# Substitutions in a minibinder against an IGFBP N-terminal domain-containing protein

The target is an IGFBP N-terminal domain-containing protein from Cyprinidae, possibly a single domain of it.

Target sequence: MLSIPEPIAPEPYNRTQYCQWPCKCPKTPPTCPPGVSLIMDGCDCCRACAKQVGEVCNEKENCDHHCGLYCDYSADKPRYEKGVCA

Starting binder sequence: PERLMRFLMRDENGNLVKITAYRQKDGTITFSIEKEGLPEVEKSSEEILDPNFHLPGYEPDLIQDIKQMVRQFLLQLQ

Predicted starting complex, target first:
């Protein structure tokens, strides 16, 4: 069952859905492809290119709401740690 | 208070749960616990880790997950 190496120390941060302060953001925001929105991340910390249809999302890495997308967690029960933009 | 970390998780019904750790001016660590549809509560690490700790509207498994997160967070601070 243990086919994946586990960290030696306890990890409250083993989830991708966490925020840490103070924010550490690049000096300039990323350049997004045409049709991809530049949005604040779910921590209201740094700007990032929004996730598009079929991409993995979470509460920090959000889907492109300007395209009407939402993060569908239905395939990740019962933990609901990650979703897919739909 | 100094905001340190926020964990974002969902309970078994898909409701968003947020736990935010703060360092108070006296140096103590407190946690703000929020779940969709329920009022925000603030608890110290000692309160959360008490064997009898529970919150109305939080399932026992979710409470255990919260305790585990608090334990791991506090160990990372040492």
């Amino acid at each position: 069952m243990l086919s994946i190496p586990e960290p030696i120390a306890p990890e409250p941060y083993n989830r991708t859905q966490y925020c840490q302060w103070p924010c550490k953001c690049p000096k300039t925001p990323p350049t997004c492809p045409p049709g991809v929105s530049l949005i604040m991340d779910g921590c209201d910390c740094c700007r990032a290119c929004a996730k598009q249809v079929g991409e993995v999302c979470n509460e920090k890495e959000n889907c492109d709401h300007h395209c009407g997308l939402y993060c569908d967690y239905s395939a990740d029960k019962p933990r609901y740690e990650k979703g897919v933009c739909a | 208070p100094e905001r340190l970390m926020r964990f974002l998780m969902r309970d078994e019904n898909g409701n968003l749960v947020k736990i935010t750790a703060y360092r108070q001016k006296d140096g103590t660590i407190t946690f703000s616990i929020e779940k969709e549809g329920l009022p925000e509560v603030e608890k110290s690490s000692e309160e959360i880790l008490d064997p009898n700790f529970h919150l109305p509207g939080y399932e026992p498994d979710l409470i255990q997950d919260i305790k585990q997160m608090v334990r791991q967070f506090l160990l990372q601070l040492q």

Every structure and change in binding described here is computed, not measured.

## R to Y at position 6, R to L at 10, D to G at 65

Do these substitutions leave predicted binding unchanged? No, it falls sharply. In the binder's first strand, R6 lies against target W21, and R10 forms a salt bridge with target E59, which leucine cannot make. Binder D65, in the second helix, has no lasting contact. The candidate has no reliable placement, and the cause cannot be isolated.

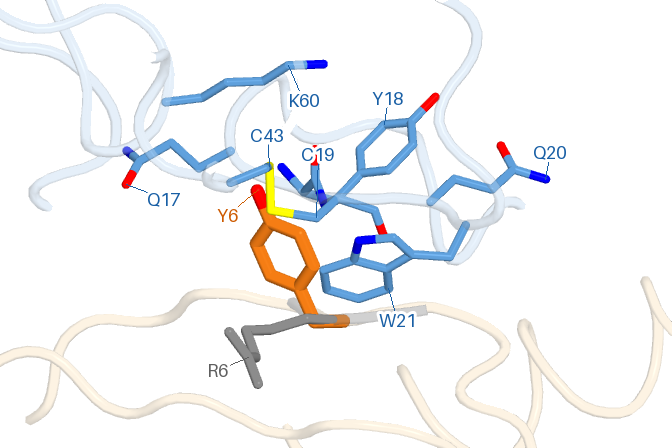
R to Y at position 6, overlaid on the parent's pose, with the old side chain gray, the new one orange and target residues, including C19 and W21, blue. The close-ups each come from a single predicted structure, whose polar contacts are dashed; the discussion ignores those that don't recur across predictions.

## R to N at position 3, M to A at 9, E to A at 12

Is modelled binding worse or better with these substitutions? Worse. Binder R3, in the first strand, rests on target W21, while M9 and the loop residue E12 only graze the target. The candidate's position is uncertain, though shorter asparagine may cover the tryptophan less well.

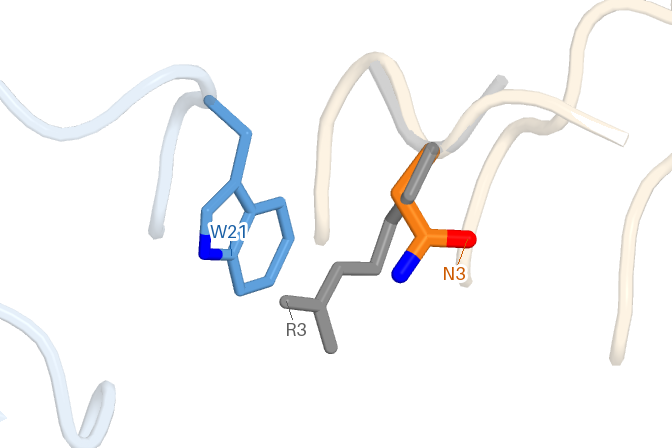
R to N at position 3, overlaid on the parent's pose, beside target W21.

## R to I at position 6, E to Q at 12, L to M at 16

Is this candidate likely to be stickier toward the target? No, it is predicted to be far less sticky, and it docks unconvincingly. Branched isoleucine lacks the reach and charge of binder R6. However, L16, which meets target E59 from the second strand, and the peripheral E12 change too.

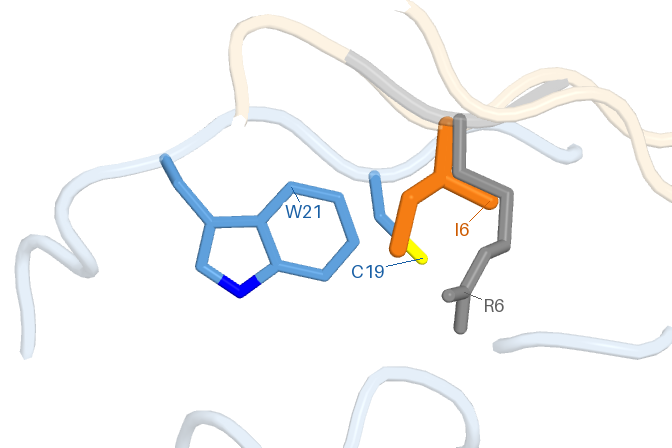
R to I at position 6, overlaid on the parent's pose, near target C19 and W21.

## R to D at position 10, L to F at 16, F to Y at 73

How does this candidate compare with the parent sequence in predicted affinity? It falls far short, with no dependable pose. Aspartate would replace the salt bridge to target E59 with possible repulsion. Phenylalanine also adds bulk near E59, whereas binder F73, in the second helix, only brushes target Y13.

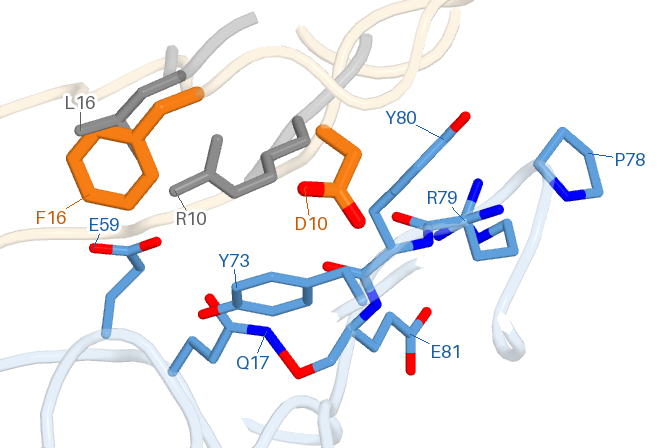
R to D at position 10 and L to F at 16, overlaid on the parent's pose, near target E59, Y73 and Y80.

## F to M at position 7, F to A at 73, L to F at 75

Assume these substitutions are introduced. Is binding predicted to drop? No, it is predicted to rise. Binder position 7 trades contact with target Y13 for T16 while keeping Y18. In the second helix, A73 makes no steady contact and F75 grazes target A9. Binder D65 now meets target Y13, and binder Q72 hydrogen-bonds to target Y18. Removing bulky rings may let the helix settle differently, though no single substitution can be credited. This candidate becomes the parent sequence.

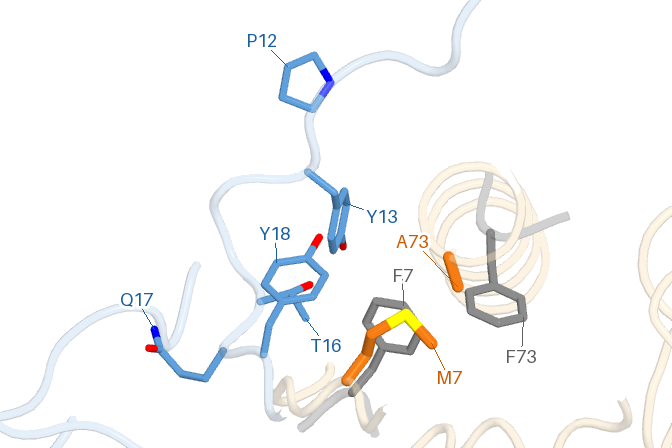
F to M at position 7 and F to A at 73, with target Y13, T16 and Y18.

## R to Y at position 3, M to Y at 7, E to V at 12

Is predicted binding unchanged by these substitutions? No, it drops steeply. Rigid rings replace flexible binder side chains lying against target W21 (position 3) and T16 and Y18 (position 7), and the loop loses a charge. Crowding is possible, but the pose is too uncertain to tell.

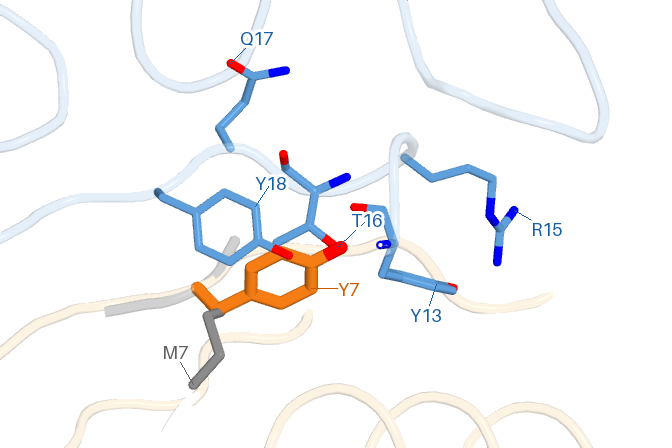
M to Y at position 7, overlaid on the parent's pose, near target Y13, T16 and Y18.

## L to F at position 4

Is predicted binding worse or better with this substitution? Much worse. Binder L4 pairs with target W21 through a backbone hydrogen bond, which phenylalanine could also make, yet no trustworthy complex emerges. The contacts do not explain this, although the larger ring may disturb the strand.

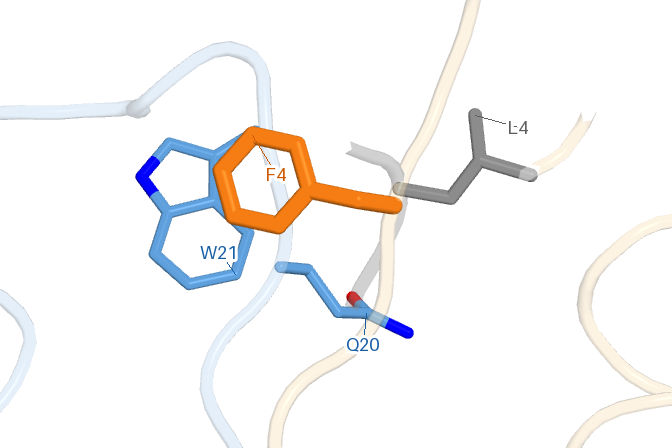
L to F at position 4, overlaid on the parent's pose, beside target Q20 and W21.

## R to W at position 6, R to Y at 10, F to M at 75

Are these substitutions likely to make the binder stickier? No, far weaker binding is expected. Binder R6 lies along target C19 and W21, where tryptophan may be too broad. Position 10 also gives up its charge beside target E59, and 75 loses its ring. With no settled pose, their effects cannot be separated.

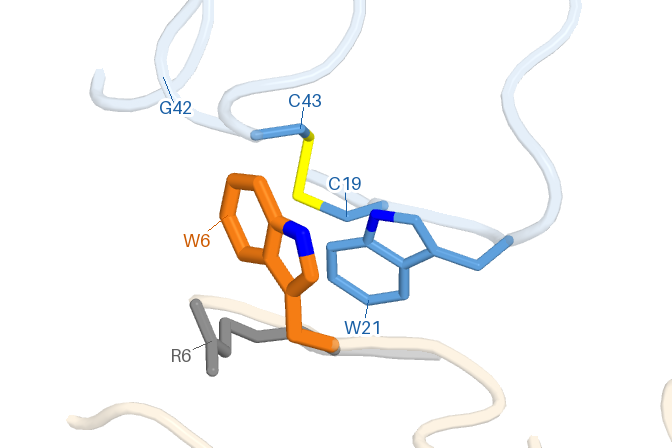
R to W at position 6, overlaid on the parent's pose, near target C19, W21 and G42.

## M to F at position 5, L to F at 8, R to Y at 10

How does this candidate's predicted affinity compare with that of the parent sequence? It outperforms the parent. Binder Y10 replaces the salt bridge with hydrogen bonds to target E59 and Y73, and lies against R15 and Y80. Binder F8 adds target Y18 and C19 to its contacts with Q17 and E59, while its backbone bond moves from Q17 to R15. Binder F5 keeps target Q20 but leaves Y18.

The pose shifts, and binder M7 and L16 lose their earlier packing. Broad aromatic contact plausibly outweighs these losses. All three substitutions carry forward.

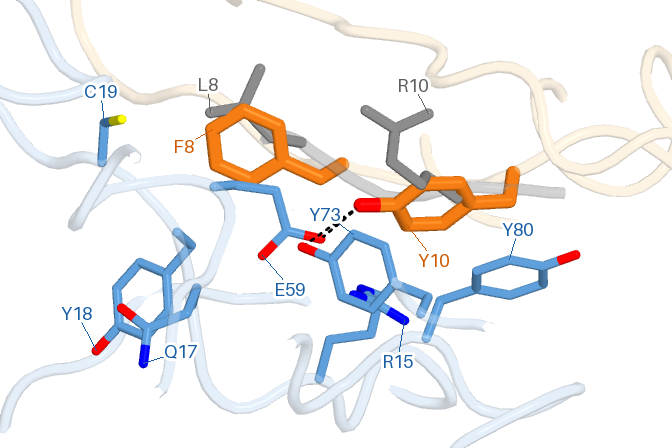
L to F at position 8 and R to Y at 10, among target R15, Y18, C19, E59 and Y73.

## M to F at position 7, F to L at 8, Q to R at 72

Suppose these substitutions are made. Is binding predicted to drop? Yes, heavily, and the binder finds no convincing position. Leucine offers less surface than binder F8 spreads across target Q17, Y18 and C19. Added bulk at 7, beside target Y13, or charge at 72, near target P10, could also contribute.

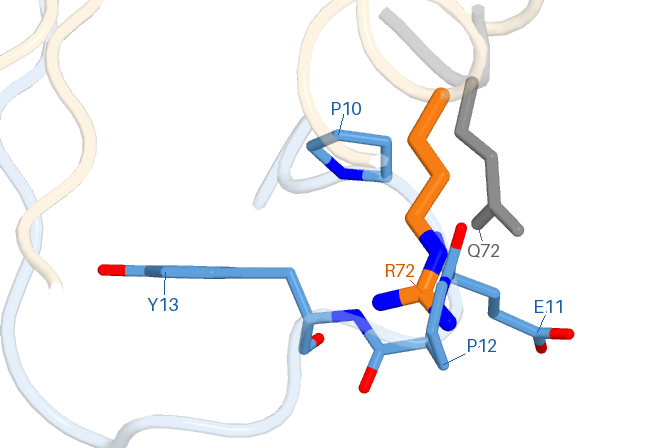
Q to R at position 72, overlaid on the parent's pose, beside target P10 through Y13.

## R to I at position 3, L to I at 4, Y to R at 10

Does this combination leave computed binding unchanged? No, it goes down greatly. Binder I3 and I4 preserve the contacts with target W21, and R10 restores the salt bridge to target E59. But position 10 no longer lies against target R15, the pose shifts, and binder F8 leaves target Y18. New contacts from binder M9 and L16 apparently fail to compensate.

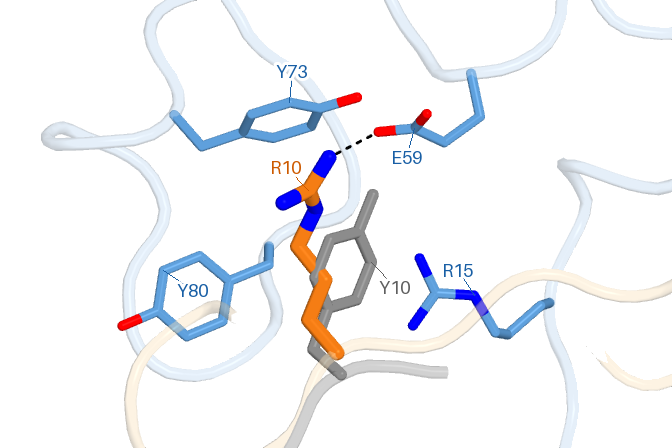
Y to R at position 10, with target R15, E59, Y73 and Y80.

## R to Y at position 6, Q to M at 68, M to F at 69

Is modelled binding worse or better here? Far worse, with no credible docking. Binder Q68 and M69, in the second helix, have no steady target contact. Suspicion therefore falls on losing R6 beside target C19 and W21, as in earlier candidates, although that substitution is never tested alone.

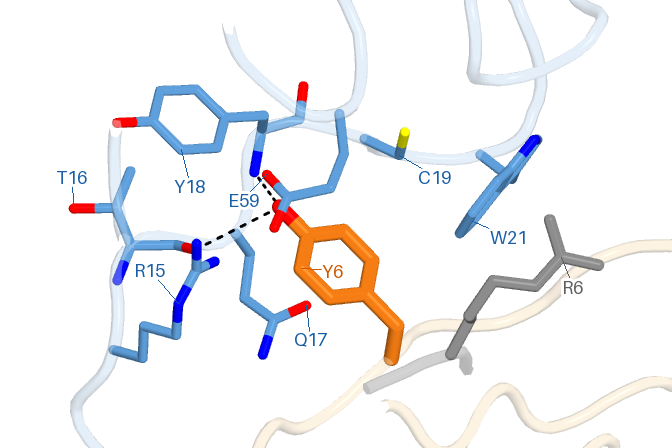
R to Y at position 6, with target Q17, C19 and W21.

## R to K at position 3, F to Y at 8, A to S at 73

Are these conservative substitutions likely to make the binder stickier? No, it is predicted to be much less sticky, and its placement is unreliable. Lysine keeps the charge near target W21, and binder position 73 has no lasting contact. The added hydroxyl at 8 may fit poorly among target Q17, Y18 and C19, but that is conjecture.

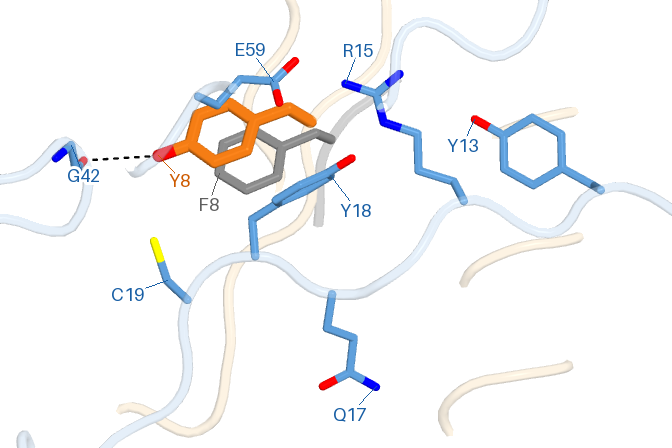
F to Y at position 8, among target Q17, Y18, C19 and E59.

## F to L at position 5, G to A at 14, L to I at 16

How does this candidate compare with the parent sequence in expected affinity? It trails by a wide margin and has no clear pose. Binder position 5 loses the ring resting on target Q20. G14 and L16 only skim the target, so their replacements might instead strain the binder's second strand.

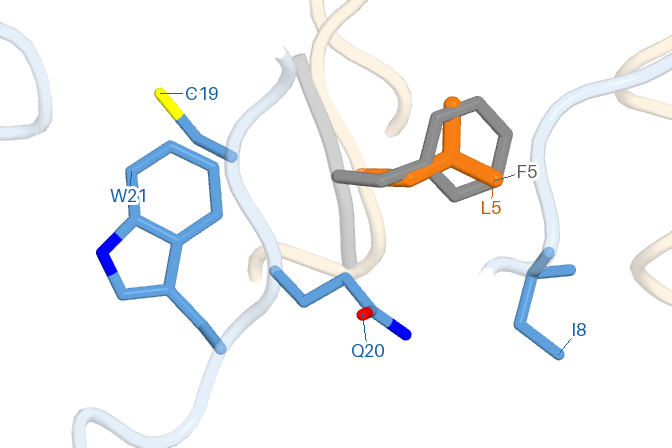
F to L at position 5, overlaid on the parent's pose, near target Q20 and W21.

## L to T at position 4, F to H at 8, M to Y at 69

With these substitutions, is binding predicted to drop? Yes, by a large amount, and the binder adopts a different pose. Its T4 loses the backbone bond to target W21, H8 retains only target E59, and Y69 finds no steady partner. More polar residues at 4 and 8 may loosen the strand pairing.

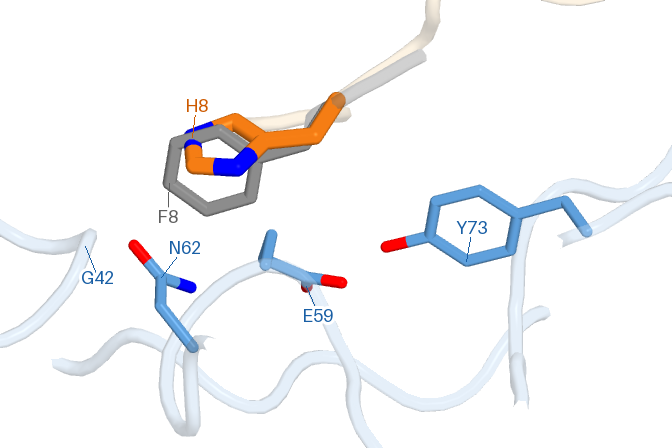
F to H at position 8, with the parent overlaid on the new pose, near target E59, N62 and Y73.

## L to I at position 4

Does this substitution leave predicted binding unchanged? No, it goes down. The backbone bond to target W21 survives, and binder M7 gains contact with target Y18 as the pose shifts. The contacts give no clear reason. Since phenylalanine also fares poorly, leucine's particular shape may help position the strand.

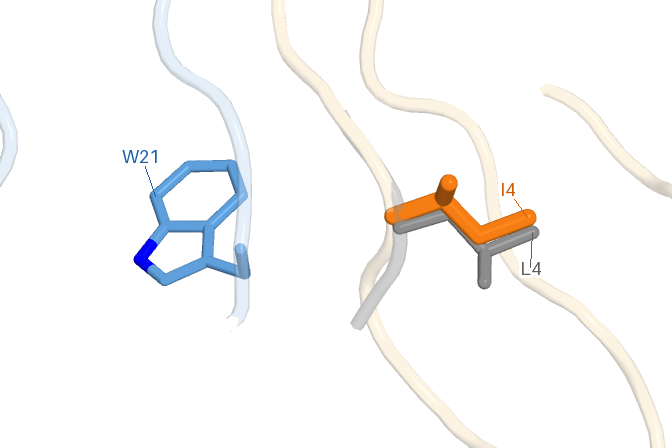
L to I at position 4, beside target W21.

## Q to I at position 72

Is predicted binding worse or better with this substitution? Better. Binder Q72 only grazes target P10, whereas I72 nestles against P10, E11 and Y13. Along the same helix, M69 now meets target Y13, and F75 meets target A9 and P10. A hydrophobic side chain probably suits these proline and tyrosine rings. Binder F8's backbone bond moves from target R15 to Y13. This candidate becomes the parent sequence.

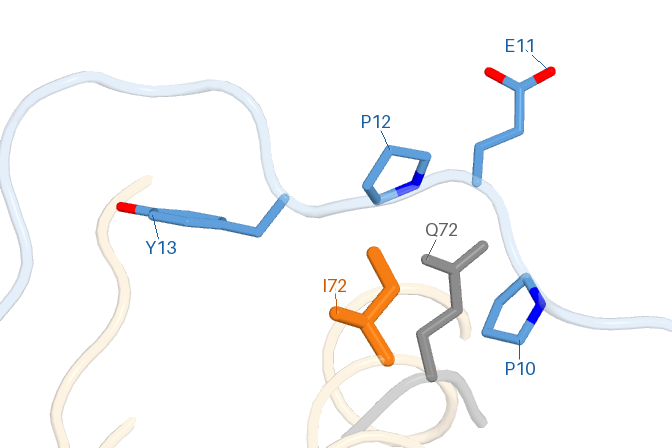
Q to I at position 72, beside target P10, E11, P12 and Y13.

## F to M at position 5, F to L at 8, Y to R at 10

Is this candidate likely to be stickier? No, it is predicted to be far less sticky. Binder M5 regains target Y18 and R10 regains its salt bridge, but L8 loses packing against target Y18 and C19. The pose shifts, and binder M7 and M69 leave target Y13. The three aromatic residues appear valuable as a group.

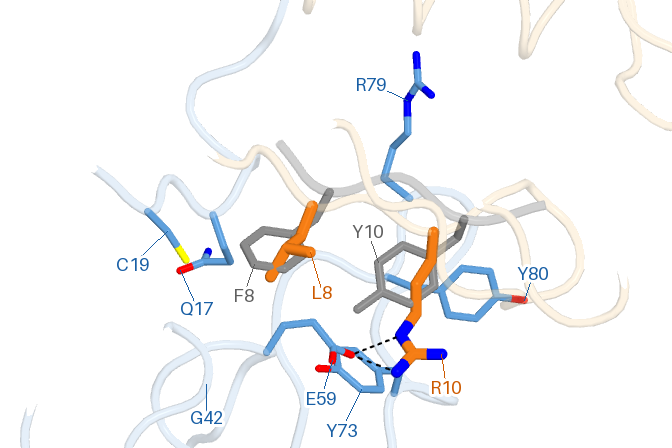
F to L at position 8 and Y to R at 10, with target Q17, C19, E59, Y73 and Y80.

## Y to R at position 10

How does this candidate compare with the parent sequence in predicted affinity? It falls far short. Binder R10 forms a salt bridge with target E59 and hydrogen-bonds to target Y73, but brings positive charge close to target R15. Binder I72 also loses target P10 and E11. Neutral tyrosine probably fits better because it can bond to E59 without repelling R15.

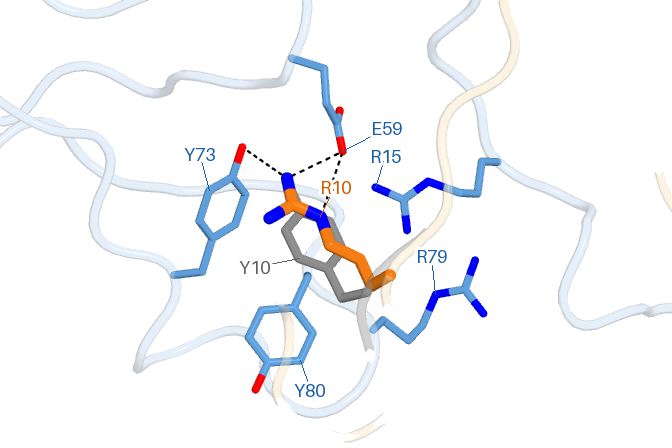
Y to R at position 10, among target R15, E59, Y73 and Y80.

## What the target wants from a binder

The best design carries M7, A73 and F75, then F5, F8 and Y10, and finally I72. It has a confidently modelled interface and is predicted to bind far better than the starting binder.

Final sequence: PERLFRMFMYDENGNLVKITAYRQKDGTITFSIEKEGLPEVEKSSEEILDPNFHLPGYEPDLIQDIKQMVRIALFQLQ

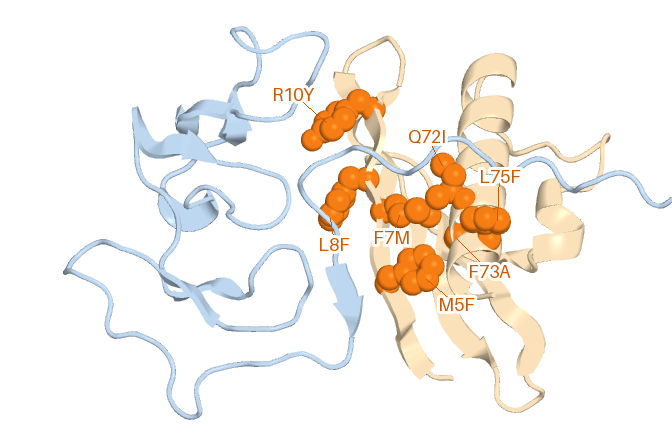
The whole final complex, with the target pale blue, the binder pale orange and side chains that differ from the start as orange spheres.

The predictions favor a binder strand whose backbone pairs with target W21 and C19 through L4 and R6. Binder R3 and T20 also rest on W21, and in the final model R6 reaches the backbone of target G42 and forms a salt bridge with target D44. Along that strand, the favored design places F5 on target Q20, flexible M7 on Y13, F8 across Q17 to C19, and Y10 among R15, E59, Y73 and Y80. A hydrophobic helix face of M69, I72 and F75 covers the target loop from A9 to Y13.

Single substitutions give the firmest evidence: the predictions favor leucine over phenylalanine or isoleucine at binder position 4, tyrosine over arginine at 10, and isoleucine over glutamine at 72. They also discourage replacing R3, R6 or F8, though those are only tested alongside other substitutions.